Engineer: Which surface of the HeH/LEM domain-containing protein does this antibody Fv cover?

The target is: MAYRVKARFFDLLDNSFLYEVGDSFPRKGYEPSKERLESLLSSNNTEHKPFIEVSGNGNSLDGLKVDELKAKAAELGIELPSNAKKAEIIELLQAHI

The starting Fv is: VH: QVQLQESGPGLVKPSETLSLTCTVSGFSLTSNAAHWVRQAPGKGLEWLGVISIRGYTGYNTPFTSRLTISVDTSKNQFSLKLSSVTAADTAVYYCARFSGKNFDHWGQGTLVTVSS VL: EIVLTQSPDFQSVTPKEKVTITCRASQSVYSFLHWYQQKPDQSPKLLIKHASTLESGIPSRFSGSGSGTDFTLTINSLEAEDAATYYCQQLDLLPITFGQGTKLEIK

Analyst: It covers two strands, the loop between them, and a nearby helix with the loop that follows. All structures and binding effects here are computed, with no experimental measurement behind them. Binder residues carry H: or L: for the heavy or light chain, target residues have no prefix, and numbering is sequential along each chain. Each step modifies the parent, the best design so far.

Engineer: What does H:Y56P/L:L94R do? H:Tyr56 rests on Leu18, and L:Leu94 on Phe10 and Leu12.

Analyst: The pair is predicted to bind worse, and no reliable pose emerges. Proline may distort the loop, or arginine may suit the hydrophobic patch poorly, but their effects cannot be separated.

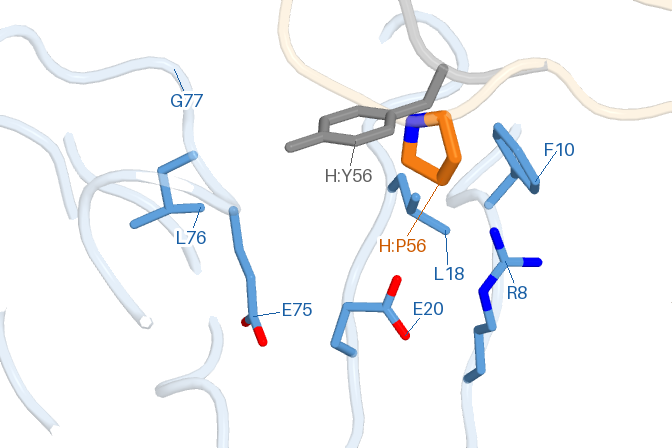
H:Y56P is overlaid on the parent's pose near Phe10 and Leu18, with the old side chain gray, the new one orange and target residues blue. In every panel, a dashed line is a polar contact in that particular model; the discussion ignores those that don't recur across predictions.

Engineer: And H:F98W, where the phenylalanine lies against Leu12?

Analyst: Computed binding goes up, making this the parent. Tryptophan touches Leu12 and Asn15 and hydrogen-bonds to Ser16 and the Leu12 backbone. These additions probably outweigh the lost bond between the H:Ala33 backbone and Asn15.

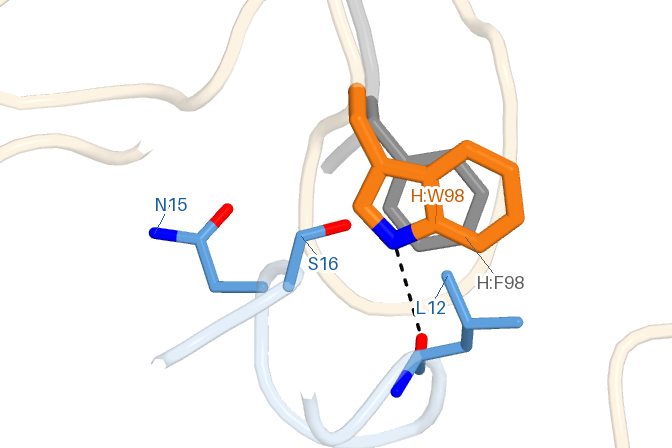
H:F98W is shown with Leu12, Asn15 and Ser16.

Engineer: H:His35 hydrogen-bonds to Ser16. How does H:H35L fare?

Analyst: It is predicted to be deleterious. Leucine makes no lasting target contact, and although H:Ala33 regains Asn15, H:Val50 loses Phe10 and L:Ile96 loses Leu12. Position H:35 may help shape the surrounding packing.

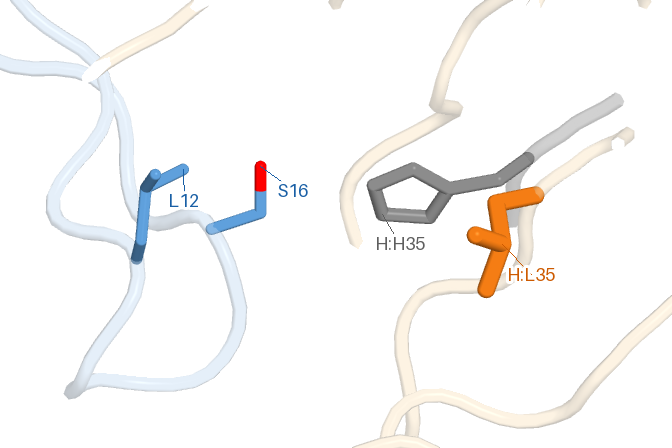
H:H35L is shown with Leu12 and Ser16.

Engineer: What about L:S31R? The serine bonds to Glu35 through both backbone and side chain.

Analyst: That is a predicted loss. Arginine keeps the backbone bond and leans on Glu35 without forming a salt bridge. Other contacts come and go, but the small hydroxyl seems the better partner for this glutamate.

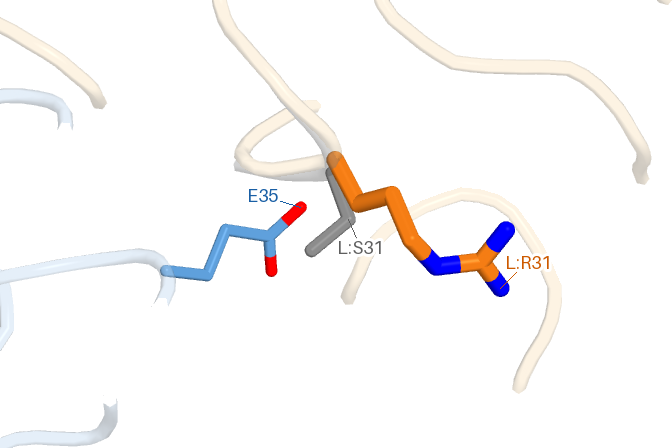
L:S31R is shown with Glu35.

Engineer: L:Tyr30 spans Glu35, Glu38 and Ser39 on the helix. What happens with L:Y30S?

Analyst: Computed binding goes down. Serine reaches only Glu35, so the ring's broad coverage likely matters.

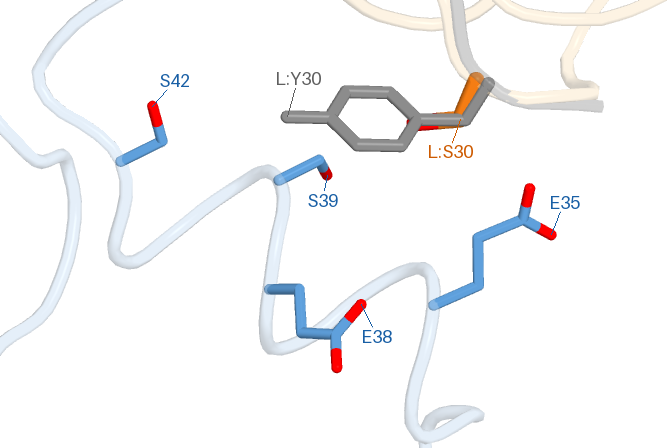
L:Y30S is shown with Glu35, Glu38 and Ser39.

Engineer: And L:F32L? That ring touches Leu13, Glu35 and Arg36.

Analyst: It is predicted to diminish binding. Leucine keeps only Leu13, and L:Leu91 slips off Leu12. The aromatic ring apparently bridges the target's loop and helix in a way leucine cannot.

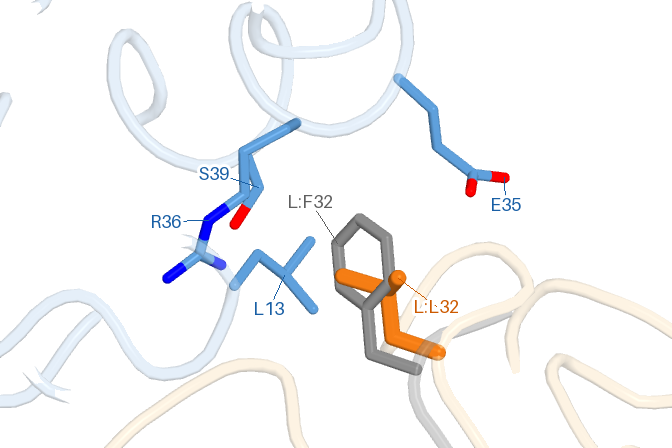
L:F32L is shown with Leu13, Glu35 and Arg36.

Engineer: H:Gly100 bonds to Asn15 through its backbone. What does H:G100R do?

Analyst: The variant is predicted to bind worse. The backbone bonds persist, so the contacts do not explain the result.

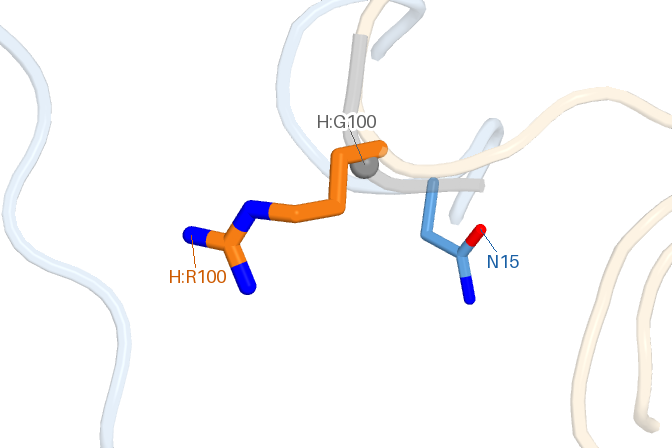
H:G100R is shown with Asn15.

Engineer: How about H:H35W/H:W98D? Both old residues bond to Ser16, and H:Trp98 also engages Leu12 and Asn15.

Analyst: Together they give a predicted gain and become the parent. H:Asp98 touches Asn15 and bonds to Ser16, while H:Trp35 has no stable target contact. H:Ala33 recovers its Asn15 bond, and H:Lys101 eases off Leu13. Aspartate may suit this polar spot, though this step isolates neither substitution.

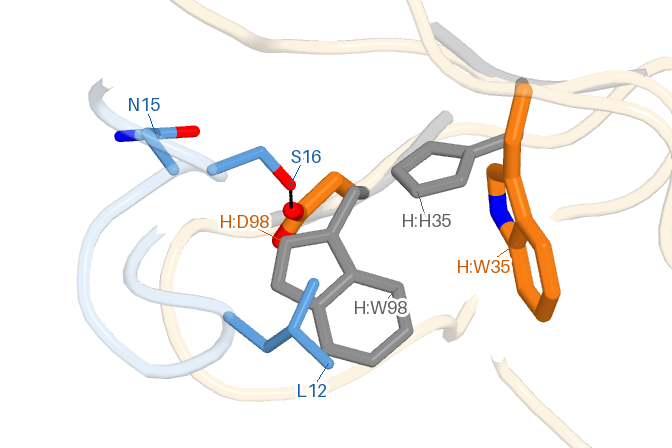
H:H35W/H:W98D is shown with Leu12, Asn15 and Ser16, the old binder overlaid on the new pose.

Engineer: What if H:D98W alone replaces that aspartate at Asn15 and Ser16?

Analyst: Computed binding falls sharply. Tryptophan touches Leu12 but loses both polar partners. That suggests the aspartate is valuable, although two tryptophans at H:35 and H:98 might also crowd each other.

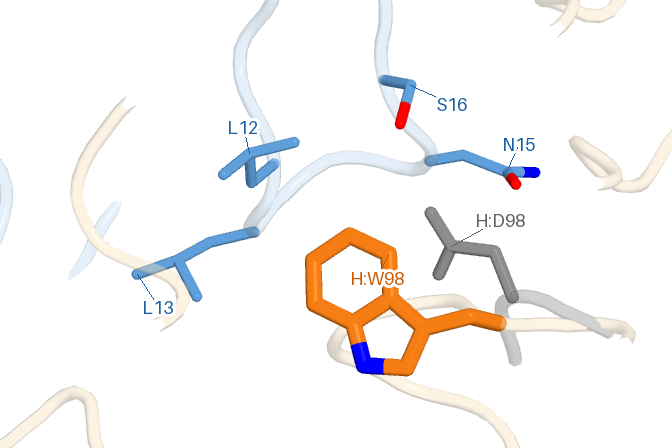
H:D98W is shown with Leu12, Leu13, Asn15 and Ser16.

Engineer: H:Lys101 only grazes Leu13 in the parent. What comes of H:K101D?

Analyst: It is predicted to boost binding and is carried forward. Aspartate settles against Leu13. The shorter side chain may fit better, and no salt bridge appears that would point to its charge.

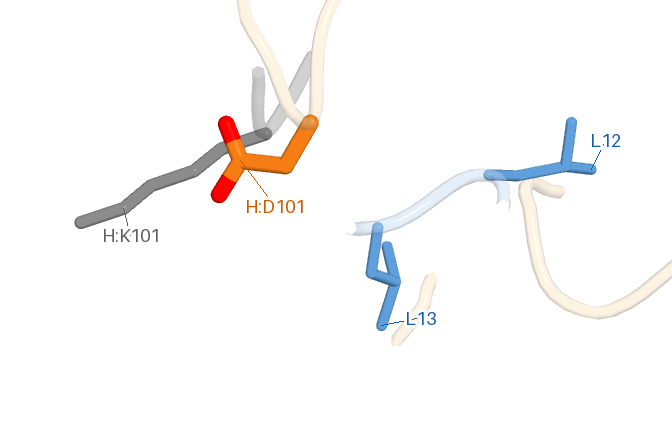
H:K101D is shown with Leu12 and Leu13.

Engineer: And H:D98W/H:G100P? H:Asp98 now touches Asn15 and bonds to Ser16's side chain and backbone, while H:Gly100 pairs backbone to backbone with Asp14 and Asn15.

Analyst: The combination is predicted to be deleterious. Tryptophan engages Leu12 and Asn15 without bonding to Ser16, and proline keeps the Asn15 bond but drops Asp14. Either loss could contribute.

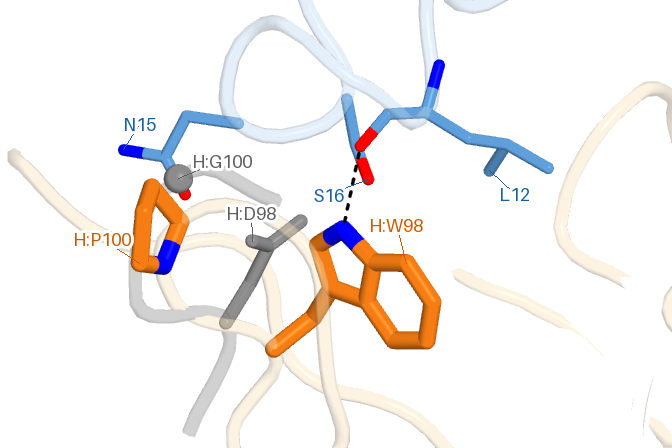
H:D98W/H:G100P is shown with Leu12, Asn15 and Ser16.

Engineer: What does H:D98W do by itself in this parent, starting from those same Asn15 and Ser16 contacts?

Analyst: It is predicted to bind worse, even though tryptophan touches Leu12, Asn15 and Ser16 and bonds to Ser16 and the Leu12 backbone. New bonds form elsewhere too, but the Ser16 backbone bond disappears, as do those from H:Ala33 to Asn15 and H:Gly100 to Asp14. That network may be worth more than added bulk.

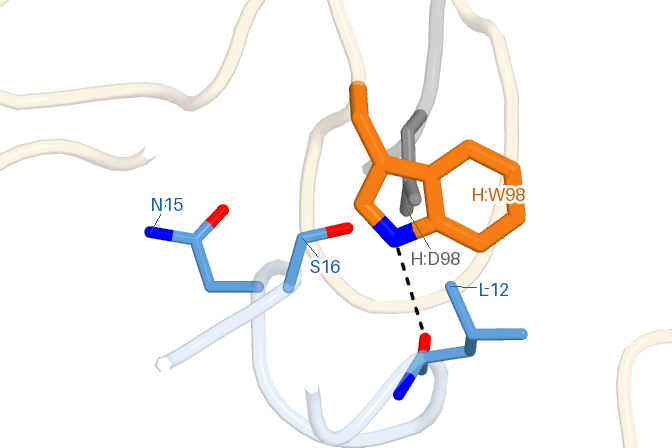
H:D98W is shown with Leu12, Asn15 and Ser16.

Engineer: H:Ser52 just brushes Phe10 and Ser16. How does H:S52D compare?

Analyst: It is predicted to be neutral, so the parent stays. Aspartate adds a hydrogen bond to the Leu18 backbone, perhaps offset by the cost of stripping water from its charge.

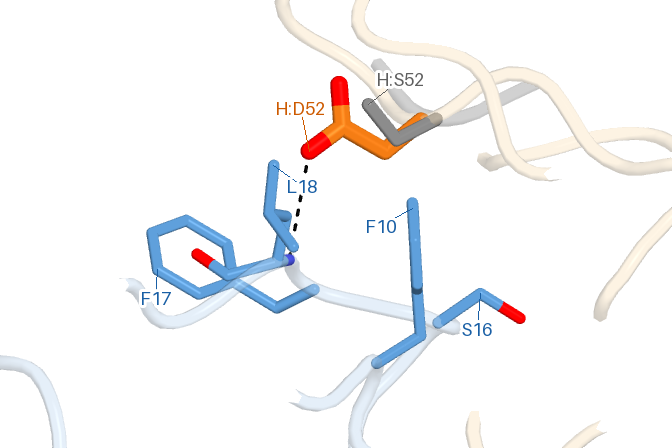
H:S52D is shown with Phe10, Ser16 and Leu18.

Engineer: What about L:Y30K, replacing the ring over Glu35, Glu38 and Ser39?

Analyst: A predicted loss follows. Lysine touches Glu35 and Ser39 but forms no salt bridge with either glutamate. Like serine, it seems a poor substitute for a broad ring.

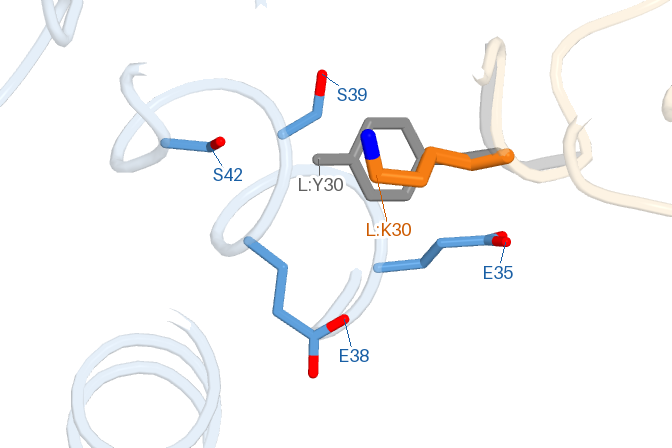
L:Y30K is shown with Glu35, Glu38 and Ser39.

Engineer: H:Arg54 lies against Phe17. What is the effect of H:R54K?

Analyst: Computed binding is about unchanged, and the parent keeps arginine. Lysine has no persistent target contact, suggesting that the Phe17 contact contributes little.

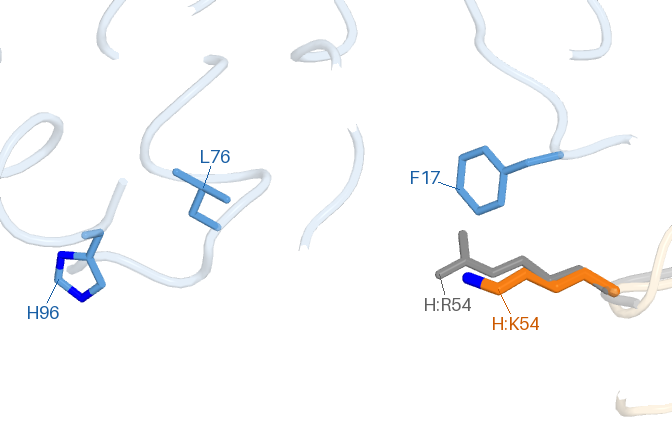
H:R54K is shown with Phe17, Leu76 and His96.

Engineer: And H:W35H/H:Y56N? H:Trp35 scarcely reaches Ser16, and H:Tyr56 rests on Phe10 and Leu18.

Analyst: The pair is predicted to be beneficial and becomes the parent. Histidine also only grazes Ser16, asparagine keeps Phe10 and Leu18, and H:Asp98 loses its Asn15 contact. These contacts neither explain the gain nor show which substitution supplies it.

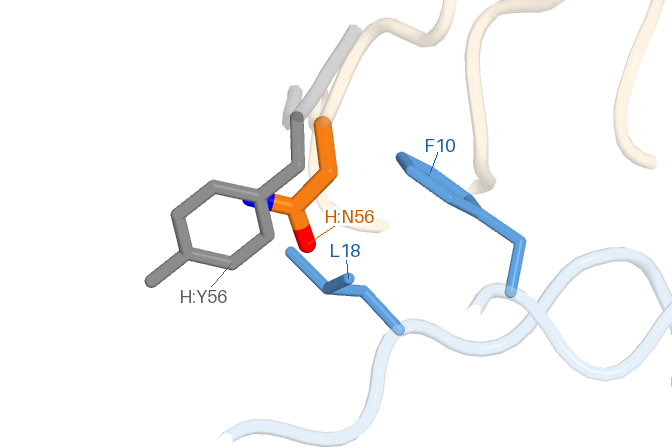
H:Y56N is shown with Phe10 and Leu18.

Engineer: L:Ile96 sits against Leu12. What does L:I96Y do?

Analyst: It is predicted to bind far worse. Tyrosine keeps Leu12 and bonds to Ser16, and L:Gln27 gains contacts, but H:Asn56 loses Phe10 and L:Leu91 loses Leu12. The larger ring probably disrupts the central hydrophobic packing.

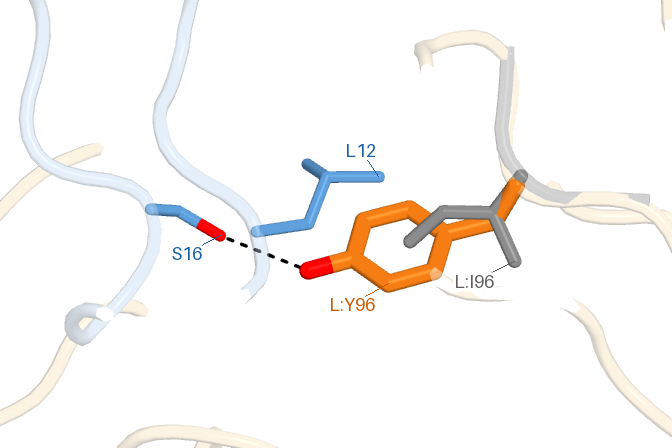
L:I96Y is shown with Leu12 and Ser16.

Engineer: Which design comes out best overall?

Analyst: The one carrying H:Y56N/H:F98D/H:K101D relative to the start. It is predicted to bind far better than the starting Fv, with a confidently modelled interface.

Its sequence is: VH: QVQLQESGPGLVKPSETLSLTCTVSGFSLTSNAAHWVRQAPGKGLEWLGVISIRGNTGYNTPFTSRLTISVDTSKNQFSLKLSSVTAADTAVYYCARDSGDNFDHWGQGTLVTVSS VL: EIVLTQSPDFQSVTPKEKVTITCRASQSVYSFLHWYQQKPDQSPKLLIKHASTLESGIPSRFSGSGSGTDFTLTINSLEAEDAATYYCQQLDLLPITFGQGTKLEIK

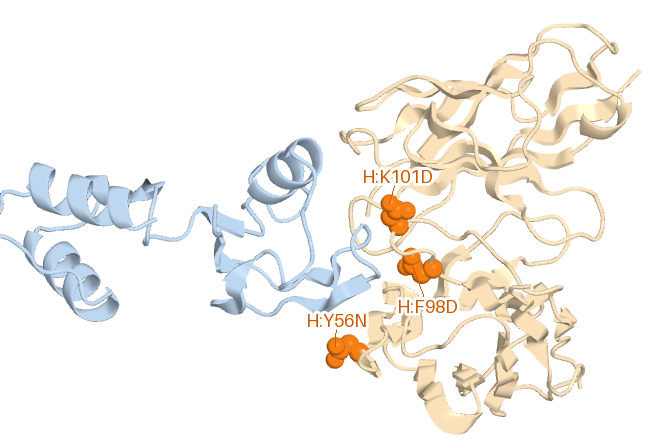
The whole final complex shows the target in pale blue and the binder in pale orange, with side chains that differ from the start as orange spheres.

Engineer: So what does this target want from a binder?

Analyst: Along Asp14, Asn15 and Ser16, the predictions favor compact hydrogen-bonding partners: aspartate at H:98, glycine at H:100, and the backbones of H:Ser31 and H:Ala33. They also favor aspartate over lysine at H:101 beside Leu13, and H:Asn56 in combination with H:His35. Leu12 is covered by the aliphatic L:Leu91, L:Leu94 and L:Ile96. On the helix, the favored design has aromatic rings at L:30 and L:32, serine at L:31 for Glu35, and a salt bridge from L:Asp92 to Arg36, which no step varies.

Positions H:52 and H:54 tolerate the substitutions tried. The predictions argue against tyrosine at L:96, leucine at H:35, arginine at H:100, and giving up the rings on the helix. They also disfavor adding positive charge at L:30 or L:31 merely because glutamates are near. An extra hydrogen bond appears to help little if it disturbs the fit around it.